Engineer: The target is a Tail Collar domain protein from Pseudomonadota, and the binder is a nanobody. Both are numbered sequentially along the chains given here.

Target sequence: MDPILGMIALFSFPFQMEGWAPCDGRLLPIMQYQALYSLMGTTYGGDGQSTFGIPKMAAPAQGMSYQIALNGVYPQRA

Starting nanobody: QVQLVESGGGLVQPGGSLRLSCVASGFTSSNALMNWFRQAPGKEREFVAGVVLSNSYTYYADSVKGRFTVSRDDAKNTVYLQMNSLKPEDTGVYYCKRFDLSTKEDLWGQGTQVTVSS

This is the structural model for those sequences.
């Protein structure tokens, strides 16, 4: 079952899952992640022309990680 | 046989306006994004504006917000980019691009030249 694109979840392991990124505030290229960009814009940084940012979220405990889904079902607006 | 065809580019003076068209044909789904990108000589392609085809939600690069507007004519399978208050830095080849949200497939148009110069 696919995640919802852009969902953020807490995992009990520190390694990056395939199709996810740690919520470490990194910049992503718009060209490769246009669907996620269409949801988030530059809310978390980036120049809005080539790059955009993802949230920076410290894990609540050692060995855990917050990760954002880079792929998934596109959420529809109400 | 799917394709995207851009038109409406040209030479315009600073402060002028142009409307670009992107005609889509051969697609059976509206679960997609239609985005405009542009590329100046010697630079990378950059995002300009886009629309979510399922619900017409539009989004814009900060550099064009308030000056450019995306609109649609569904009867003609066309997405428009209305460009107002044009500046020399808007010069470049403008591409429309369709990203299918289900299959994750990209399709690019061939591009249309926009030149903003006195």
């Amino acid at each position: 079952m696919d995640p919802i694109l852009g969902m953020i979840a807490l995992f009990s392991f520190p390694f990056q899952m395939e199709g996810w990124a740690p919520c470490d505030g990194r910049l992503l290229p718009i060209m490769q992640y246009q669907a996620l960009y269409s949801l988030m814009g530059t809310t978390y940084g980036g120049d809005g022309q080539s790059t955009f940012g993802i949230p920076k979220m410290a894990a609540p405990a050692q060995g855990m990680s917050y990760q954002i889904a880079l792929n998934g079902v596109y959420p529809q607006r109400a | 046989q799917v394709q995207l065809v851009e038109s409406g580019g040209g030479l315009v003076q600073p402060g002028g306006s142009l409307r670009l068209s992107c005609v889509a044909s051969g697609f059976t789904s509206s679960n997609a994004l239609m985005n405009w990108f542009r590329q100046a000589p010697g630079k990378e392609r950059e995002f300009v504006a886009g629309v979510v085809l399922s619900n017409s939600y539009t989004y814009y690069a900060d550099s064009v917000k308030g000056r450019f507007t995306v609109s649609r004519d569904d009867a003609k399978n066309t997405v428009y980019l209305q460009m107002n208050s044009l500046k020399p830095e808007d010069t470049g080849v403008y591409y429309c691009k369709r990203f299918d949200l289900s299959t994750k497939e990209d399709l690019w148009g061939q591009g249309t030249q926009v030149t903003v110069s006195s």

How does the starting design sit?

Analyst: Everything we discuss, poses and binding effects alike, is computed; none of it has been measured. In the predicted pose, the binder's Leu33 and Phe99 rest against target Gln34 and Ala35, and Asp106 hydrogen-bonds to Gln34. Framework residues Phe37, Arg45 and Trp108 cover target Met31, while Phe47 and Glu46 hold Gln49. In CDR2, Val52 meets Tyr74, Ser54 hydrogen-bonds to Gln76, Tyr57 lies on Arg77 and Tyr59 on Ser38.

Engineer: Start with CDR2. Could isoleucine in place of Asn55 boost binding?

Analyst: No, it is predicted to reduce binding, and by a large margin. Asn55 only grazes target Gln76 and Arg77, yet with isoleucine the model finds no reliable pose. One inference is that a greasy side chain suits this polar edge poorly. The working design stays as it was.

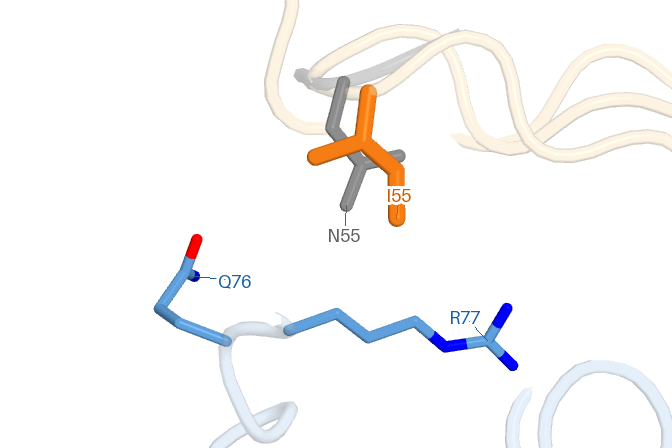
Isoleucine in place of Asn55, with the old side chain in gray, the new one in orange and target residues Gln76 and Arg77 in blue. Each close-up shows one of several predicted models, with close polar atoms joined by dashes; the description keeps to bonds found in a majority of the models.

Engineer: Next, phenylalanine in place of Tyr57. Does this mutant weaken or strengthen the association with the target?

Analyst: It is predicted to do neither. Tyr57 lies against target Arg77, and Phe57 does the same. The ring probably supplies most of what matters here, with the hydroxyl adding little in this context. The substitution isn't carried forward.

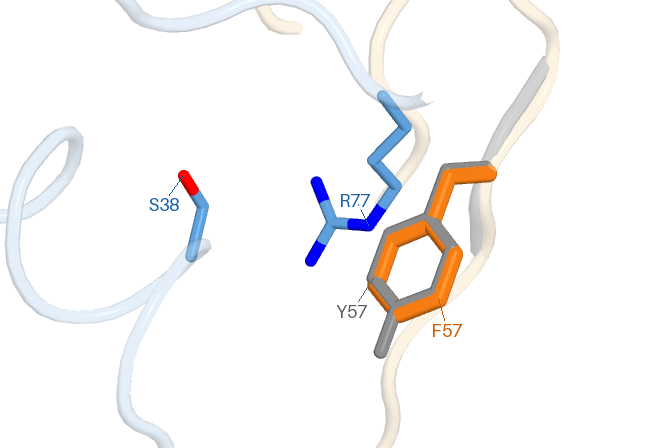
Phenylalanine in place of Tyr57, shown with target residues Ser38 and Arg77.

Engineer: Now a triple mutant: threonine in place of Asn31, serine in place of Asn35 and histidine in place of Tyr59. Is binding preserved?

Analyst: No, it's predicted to be reduced, and the working design is unchanged. The binder settles into a different pose. Asn31's slight touch on target Gln76 is lost with threonine, Ser35 gains a hydrogen bond to Gln34, and His59 lies on Met31 where Tyr59 had covered Ser38. The three changes can't be separated.

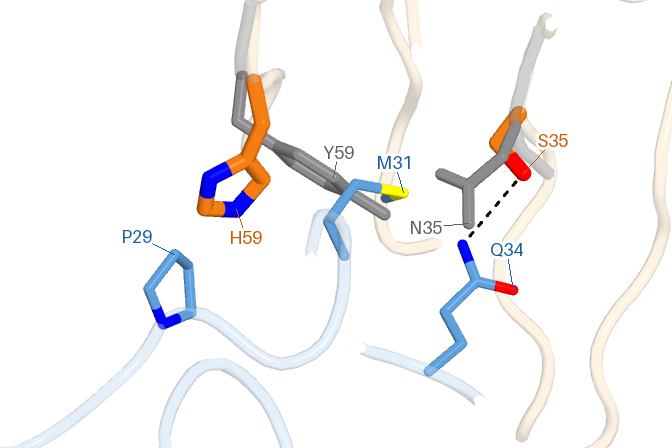
Histidine in place of Tyr59 and serine in place of Asn35, with the old binder laid onto the new pose, near target residues Pro29, Met31 and Gln34.

Engineer: In CDR3, could valine in place of Lys97 boost binding?

Analyst: Yes, it is predicted to boost binding, so the working design now carries Val97. Lys97 made only light contact with target Met31 and Gln34, and Val97 keeps just the touch on Gln34. Phe37 of the binder, however, now packs against Gln34 too. Perhaps it helps to shed a charge that had no opposite charge to meet.

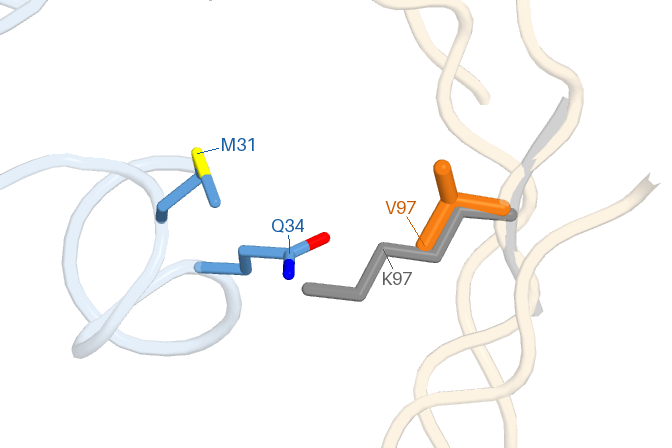
Valine in place of Lys97, shown with target residues Met31 and Gln34.

Engineer: Back to position 57, with glutamate in place of Tyr57. Does that weaken or strengthen the association?

Analyst: Neither, by prediction, so Tyr57 stays. Glu57 still lies on target Arg77 and adds a salt bridge to it. The opposite charges are a sensible match, but they may only make up for the lost aromatic ring.

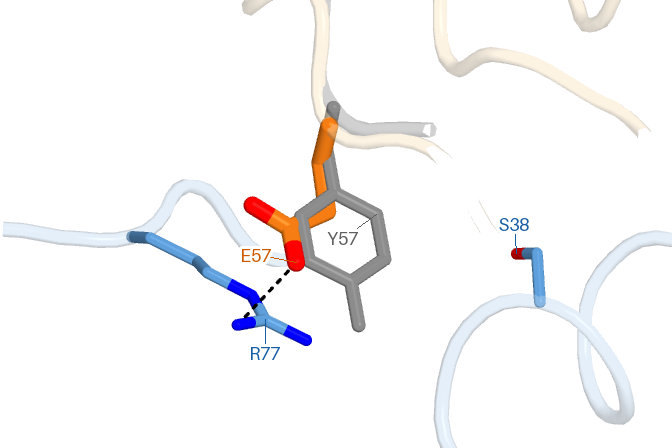
Glutamate in place of Tyr57, shown with target residues Ser38 and Arg77.

Engineer: What about a double mutant, tryptophan in place of Val52 and tyrosine in place of Phe99? Is binding preserved?

Analyst: No, the model expects it to be reduced, and neither substitution is kept. Trp52 spreads from target Tyr74 onto Gln76 and Arg77, and Tyr99 keeps Gln34 and Ala35, but the binder's Leu33 loses its packing on Gln34. Tryptophan's bulk may be disruptive, though the pair can't be untangled.

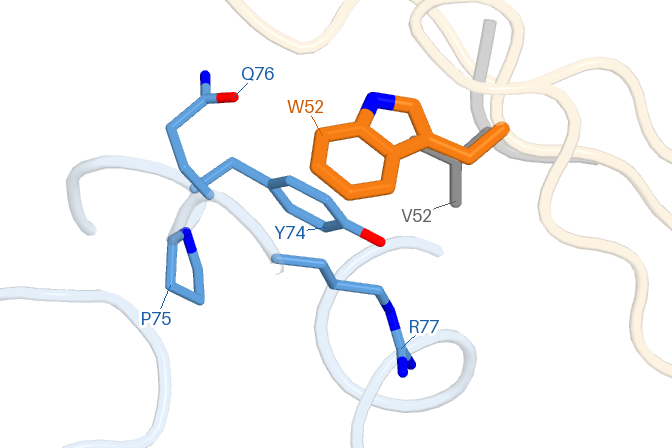
Tryptophan in place of Val52, shown with target residues Tyr74, Pro75, Gln76 and Arg77.

Engineer: Could tyrosine in place of Asn35 boost binding?

Analyst: No, it is predicted to reduce binding, so Asn35 remains. In the working design Asn35 hydrogen-bonds to target Gln34. Tyr35 packs on Gln34 instead, the pose shifts, and the binder's Phe37, Phe99 and Asp106 all lose their contacts with that glutamine. The larger side chain probably crowds its neighbours.

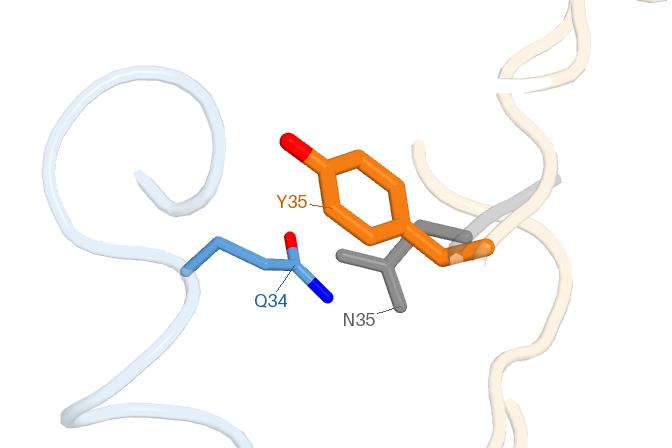
Tyrosine in place of Asn35, shown with target residue Gln34.

Engineer: Take three together: histidine in place of Tyr57, serine in place of Tyr59 and glutamate in place of Asp106. Does this mutant weaken or strengthen the association?

Analyst: It weakens it greatly, by prediction, and the working design stands. The contacts at stake are Tyr57 on target Arg77, Tyr59 on Ser38 and Asp106's hydrogen bond to Gln34. No trustworthy pose remains, so there are no new contacts to read and no way to share out the blame.

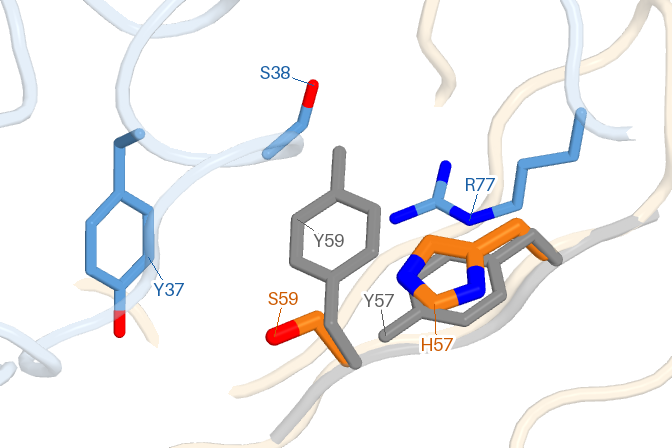
Serine in place of Tyr59 and histidine in place of Tyr57, laid onto the earlier design's pose near target residues Tyr37, Ser38 and Arg77.

Engineer: Then isoleucine in place of Leu33 with valine in place of Tyr59. Is binding preserved?

Analyst: No, it's predicted to be sharply reduced, and both substitutions are dropped. Leu33 had packed on target Gln34, Ala35 and Ser38, and Tyr59 on Ser38; the mutant has no dependable pose. Valine lacks tyrosine's ring, which may matter, but the pair leaves that open.

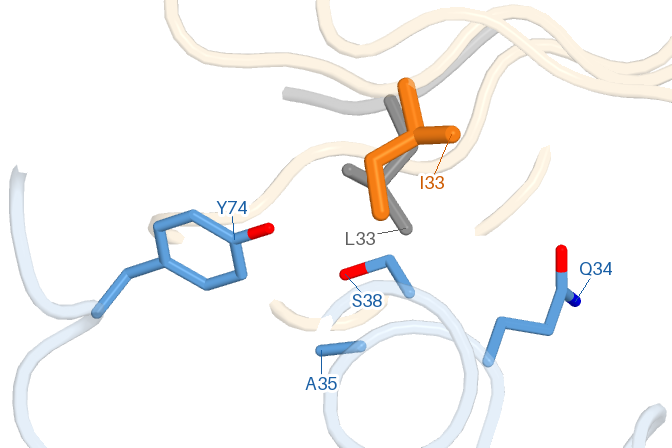
Isoleucine in place of Leu33, shown with target residues Gln34, Ala35, Ser38 and Tyr74.

Engineer: Could aspartate in place of Leu33, valine in place of Tyr59 and serine in place of Lys104 boost binding together?

Analyst: No, they are predicted to weaken it by a large margin, and the working design is unchanged. The pose is a different one: Asp33 has no lasting target contact, Val59 packs on Leu27 and Thr51, and the backbone of Ser104 hydrogen-bonds to Gln16. A charge replacing greasy Leu33 is a plausible contributor, not a proven one.

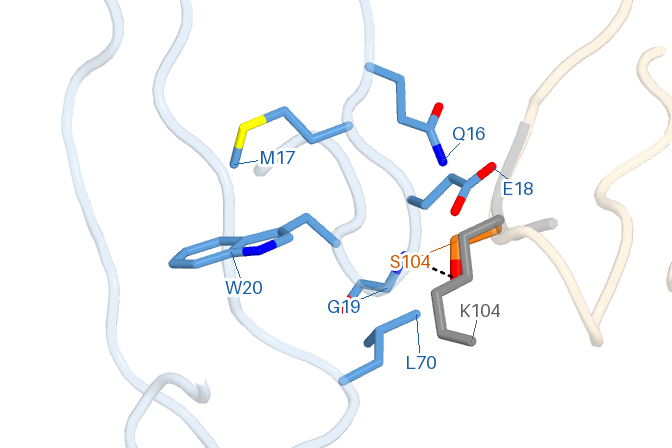
Serine in place of Lys104, with the old binder laid onto the new pose, near target residues Gln16, Met17, Glu18, Gly19, Trp20 and Leu70.

Engineer: Now histidine in place of Phe99 and phenylalanine in place of Leu101. Does this double mutant weaken or strengthen the association?

Analyst: It strengthens it, by prediction, and both substitutions join the working design. His99 merely grazes target Gln34 and Ala35, where Phe99 had packed, and Leu33 loses Ser38. Phe101, though, covers Ala35 as well as Tyr74. An aromatic side chain suits Tyr74, which may offset the losses, but the two changes were only tried together.

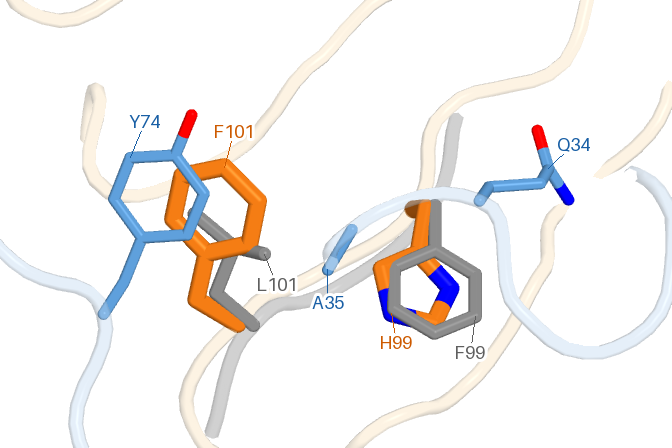
Phenylalanine in place of Leu101 and histidine in place of Phe99, shown with target residues Gln34, Ala35 and Tyr74.

Engineer: Next, serine in place of Asn35, isoleucine in place of Val52 and asparagine in place of Ser54. Is binding preserved?

Analyst: Preserved and improved, the model suggests, so all three are carried forward. Ser35 keeps the hydrogen bond to target Gln34, Ile52 stays on Tyr74, and Asn54 both hydrogen-bonds to and packs on Gln76. Tyr57 gains a hydrogen bond to Arg77, while Asp106 loses its bond to Gln34 and Lys104 its packing on Asn71. Asn54's longer side chain may help it cover Gln76, but credit belongs to the trio.

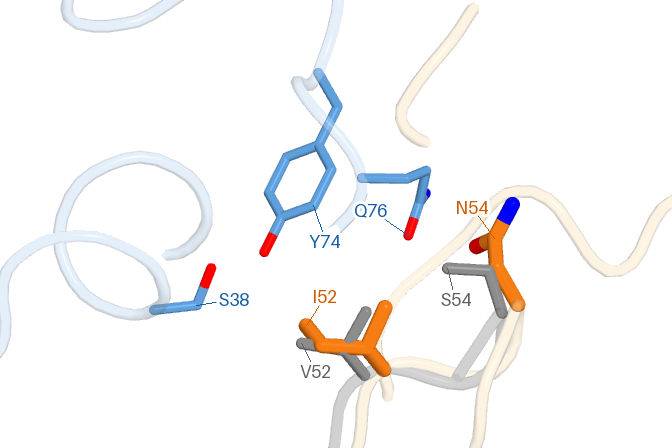
Isoleucine in place of Val52 and asparagine in place of Ser54, shown with target residues Ser38, Tyr74 and Gln76.

Engineer: Could methionine in place of Leu33 and leucine in place of Tyr59 boost binding?

Analyst: No, they are predicted to weaken it by a large margin, and neither is kept. Met33 holds target Gln34 and adds Ser38, and Leu59 still covers Tyr37 and Ser38. Elsewhere, Ser35 loses its hydrogen bond to Gln34 and Asn54 its packing on Gln76, while new contacts form at Gln49. That mixed tally doesn't explain so large a drop.

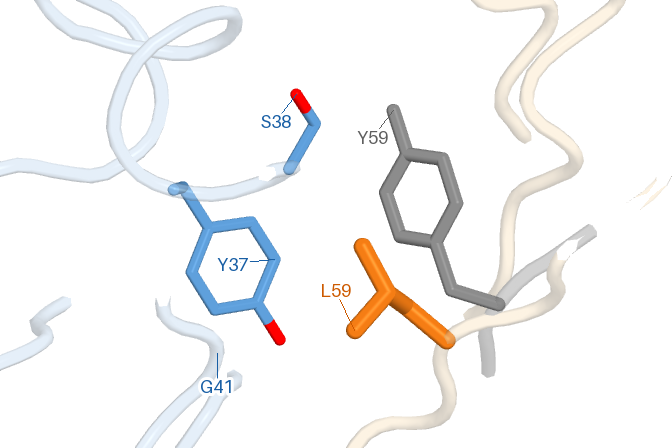
Leucine in place of Tyr59, shown with target residues Tyr37, Ser38 and Gly41.

Engineer: Consider arginine in place of Asn55, proline in place of Phe101 and arginine in place of Lys104. Does this mutant weaken or strengthen the association?

Analyst: It weakens it greatly, by prediction, leaving the working design as it is. Phe101 had packed on target Ala35 and Tyr74, and proline can't offer the same aromatic surface. That could contribute, but no reliable pose survives to show which change matters most.

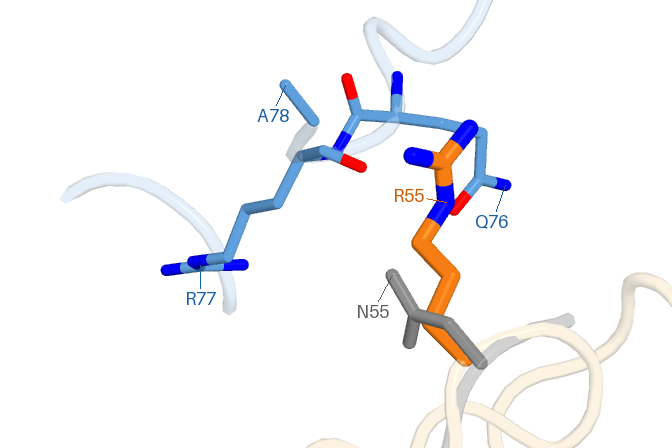
Arginine in place of Asn55, laid onto the earlier design's pose near target residues Gln76, Arg77 and Ala78.

Engineer: And glutamine in place of Asn55, tryptophan in place of Tyr57 and phenylalanine in place of Tyr59? Is binding preserved?

Analyst: No, a large reduction is predicted, and the working design stays put. Gln55 gains hydrogen bonds to target Gln76, Arg77 and the backbone of Pro75, yet Asn54 loses Gln76 entirely and Trp57 lacks Tyr57's hydrogen bond to Arg77. Phe59 keeps Tyr37 and Ser38. The contacts alone don't account for the size of the fall.

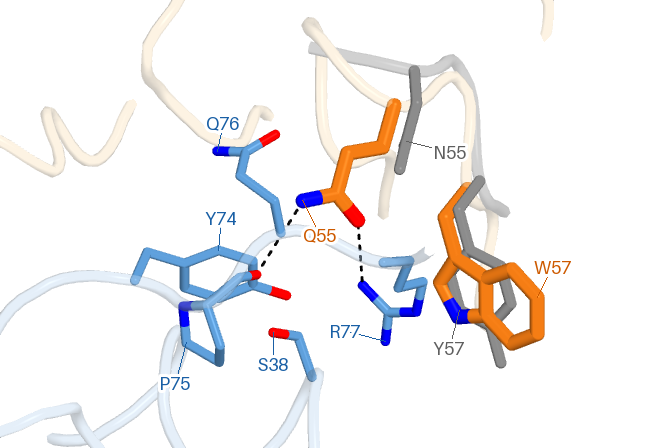
Glutamine in place of Asn55 and tryptophan in place of Tyr57, shown with target residues Ser38, Tyr74, Pro75, Gln76 and Arg77.

Engineer: Could threonine in place of Ile52 boost binding?

Analyst: No, it is predicted to reduce binding by a large margin, so Ile52 stays. Thr52 still touches target Tyr74, but Asn54 loses Gln76 and Tyr57 loses its hydrogen bond to Arg77. Gains by Leu33, Lys104 and Asp106 don't seem to compensate. Threonine is more polar than isoleucine, which probably suits this spot less well.

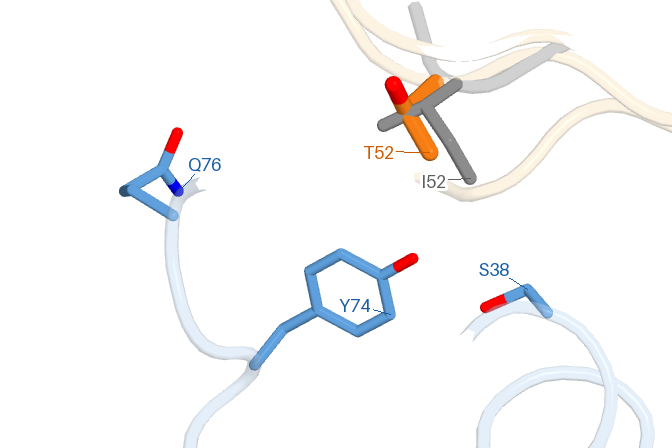
Threonine in place of Ile52, shown with target residues Ser38, Tyr74 and Gln76.

Engineer: So where does the working design end up?

Analyst: The best design carries Ser35, Ile52, Asn54, Val97, His99 and Phe101, and is predicted to bind far better than the start.

Final nanobody: QVQLVESGGGLVQPGGSLRLSCVASGFTSSNALMSWFRQAPGKEREFVAGVILNNSYTYYADSVKGRFTVSRDDAKNTVYLQMNSLKPEDTGVYYCVRHDFSTKEDLWGQGTQVTVSS

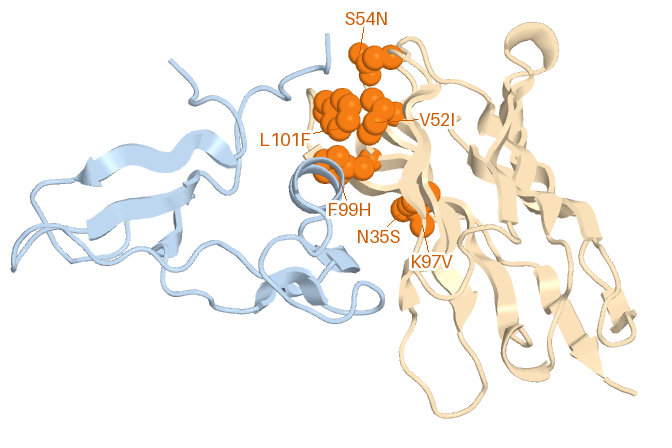
The whole final complex, with the target in pale blue, the binder in pale orange and the side chains that differ from the start as orange spheres.

Engineer: What does this target want from a binder?

Analyst: The predictions favor a greasy framework patch, Phe37, Phe47 and Trp108, over target Ile30, Met31 and Tyr37, with Glu46 bonded to Gln49; none of these was varied. Near Gln34, they favor a small polar residue at 35, since tyrosine alone is predicted to hurt, and uncharged valine over lysine at 97. For Tyr74, they favor an aliphatic side chain at 52, where threonine alone looks costly, and phenylalanine at 101, though that came paired with His99. Asn54 suits Gln76, with credit shared among three changes.

Position 57 looks tolerant: phenylalanine and glutamate each held level against Arg77 in earlier versions of the design. Keep Asn55, because isoleucine alone is predicted to be very damaging, and the mutants with arginine or glutamine there also fell, alongside other changes. Leu33 and Tyr59 are best left alone too; every mutant that changed either one was predicted to do worse, but always with other substitutions, so that advice is more tentative. Above all, avoid judging a substitution by its new contacts alone, since several mutants gained some and were still predicted to bind worse.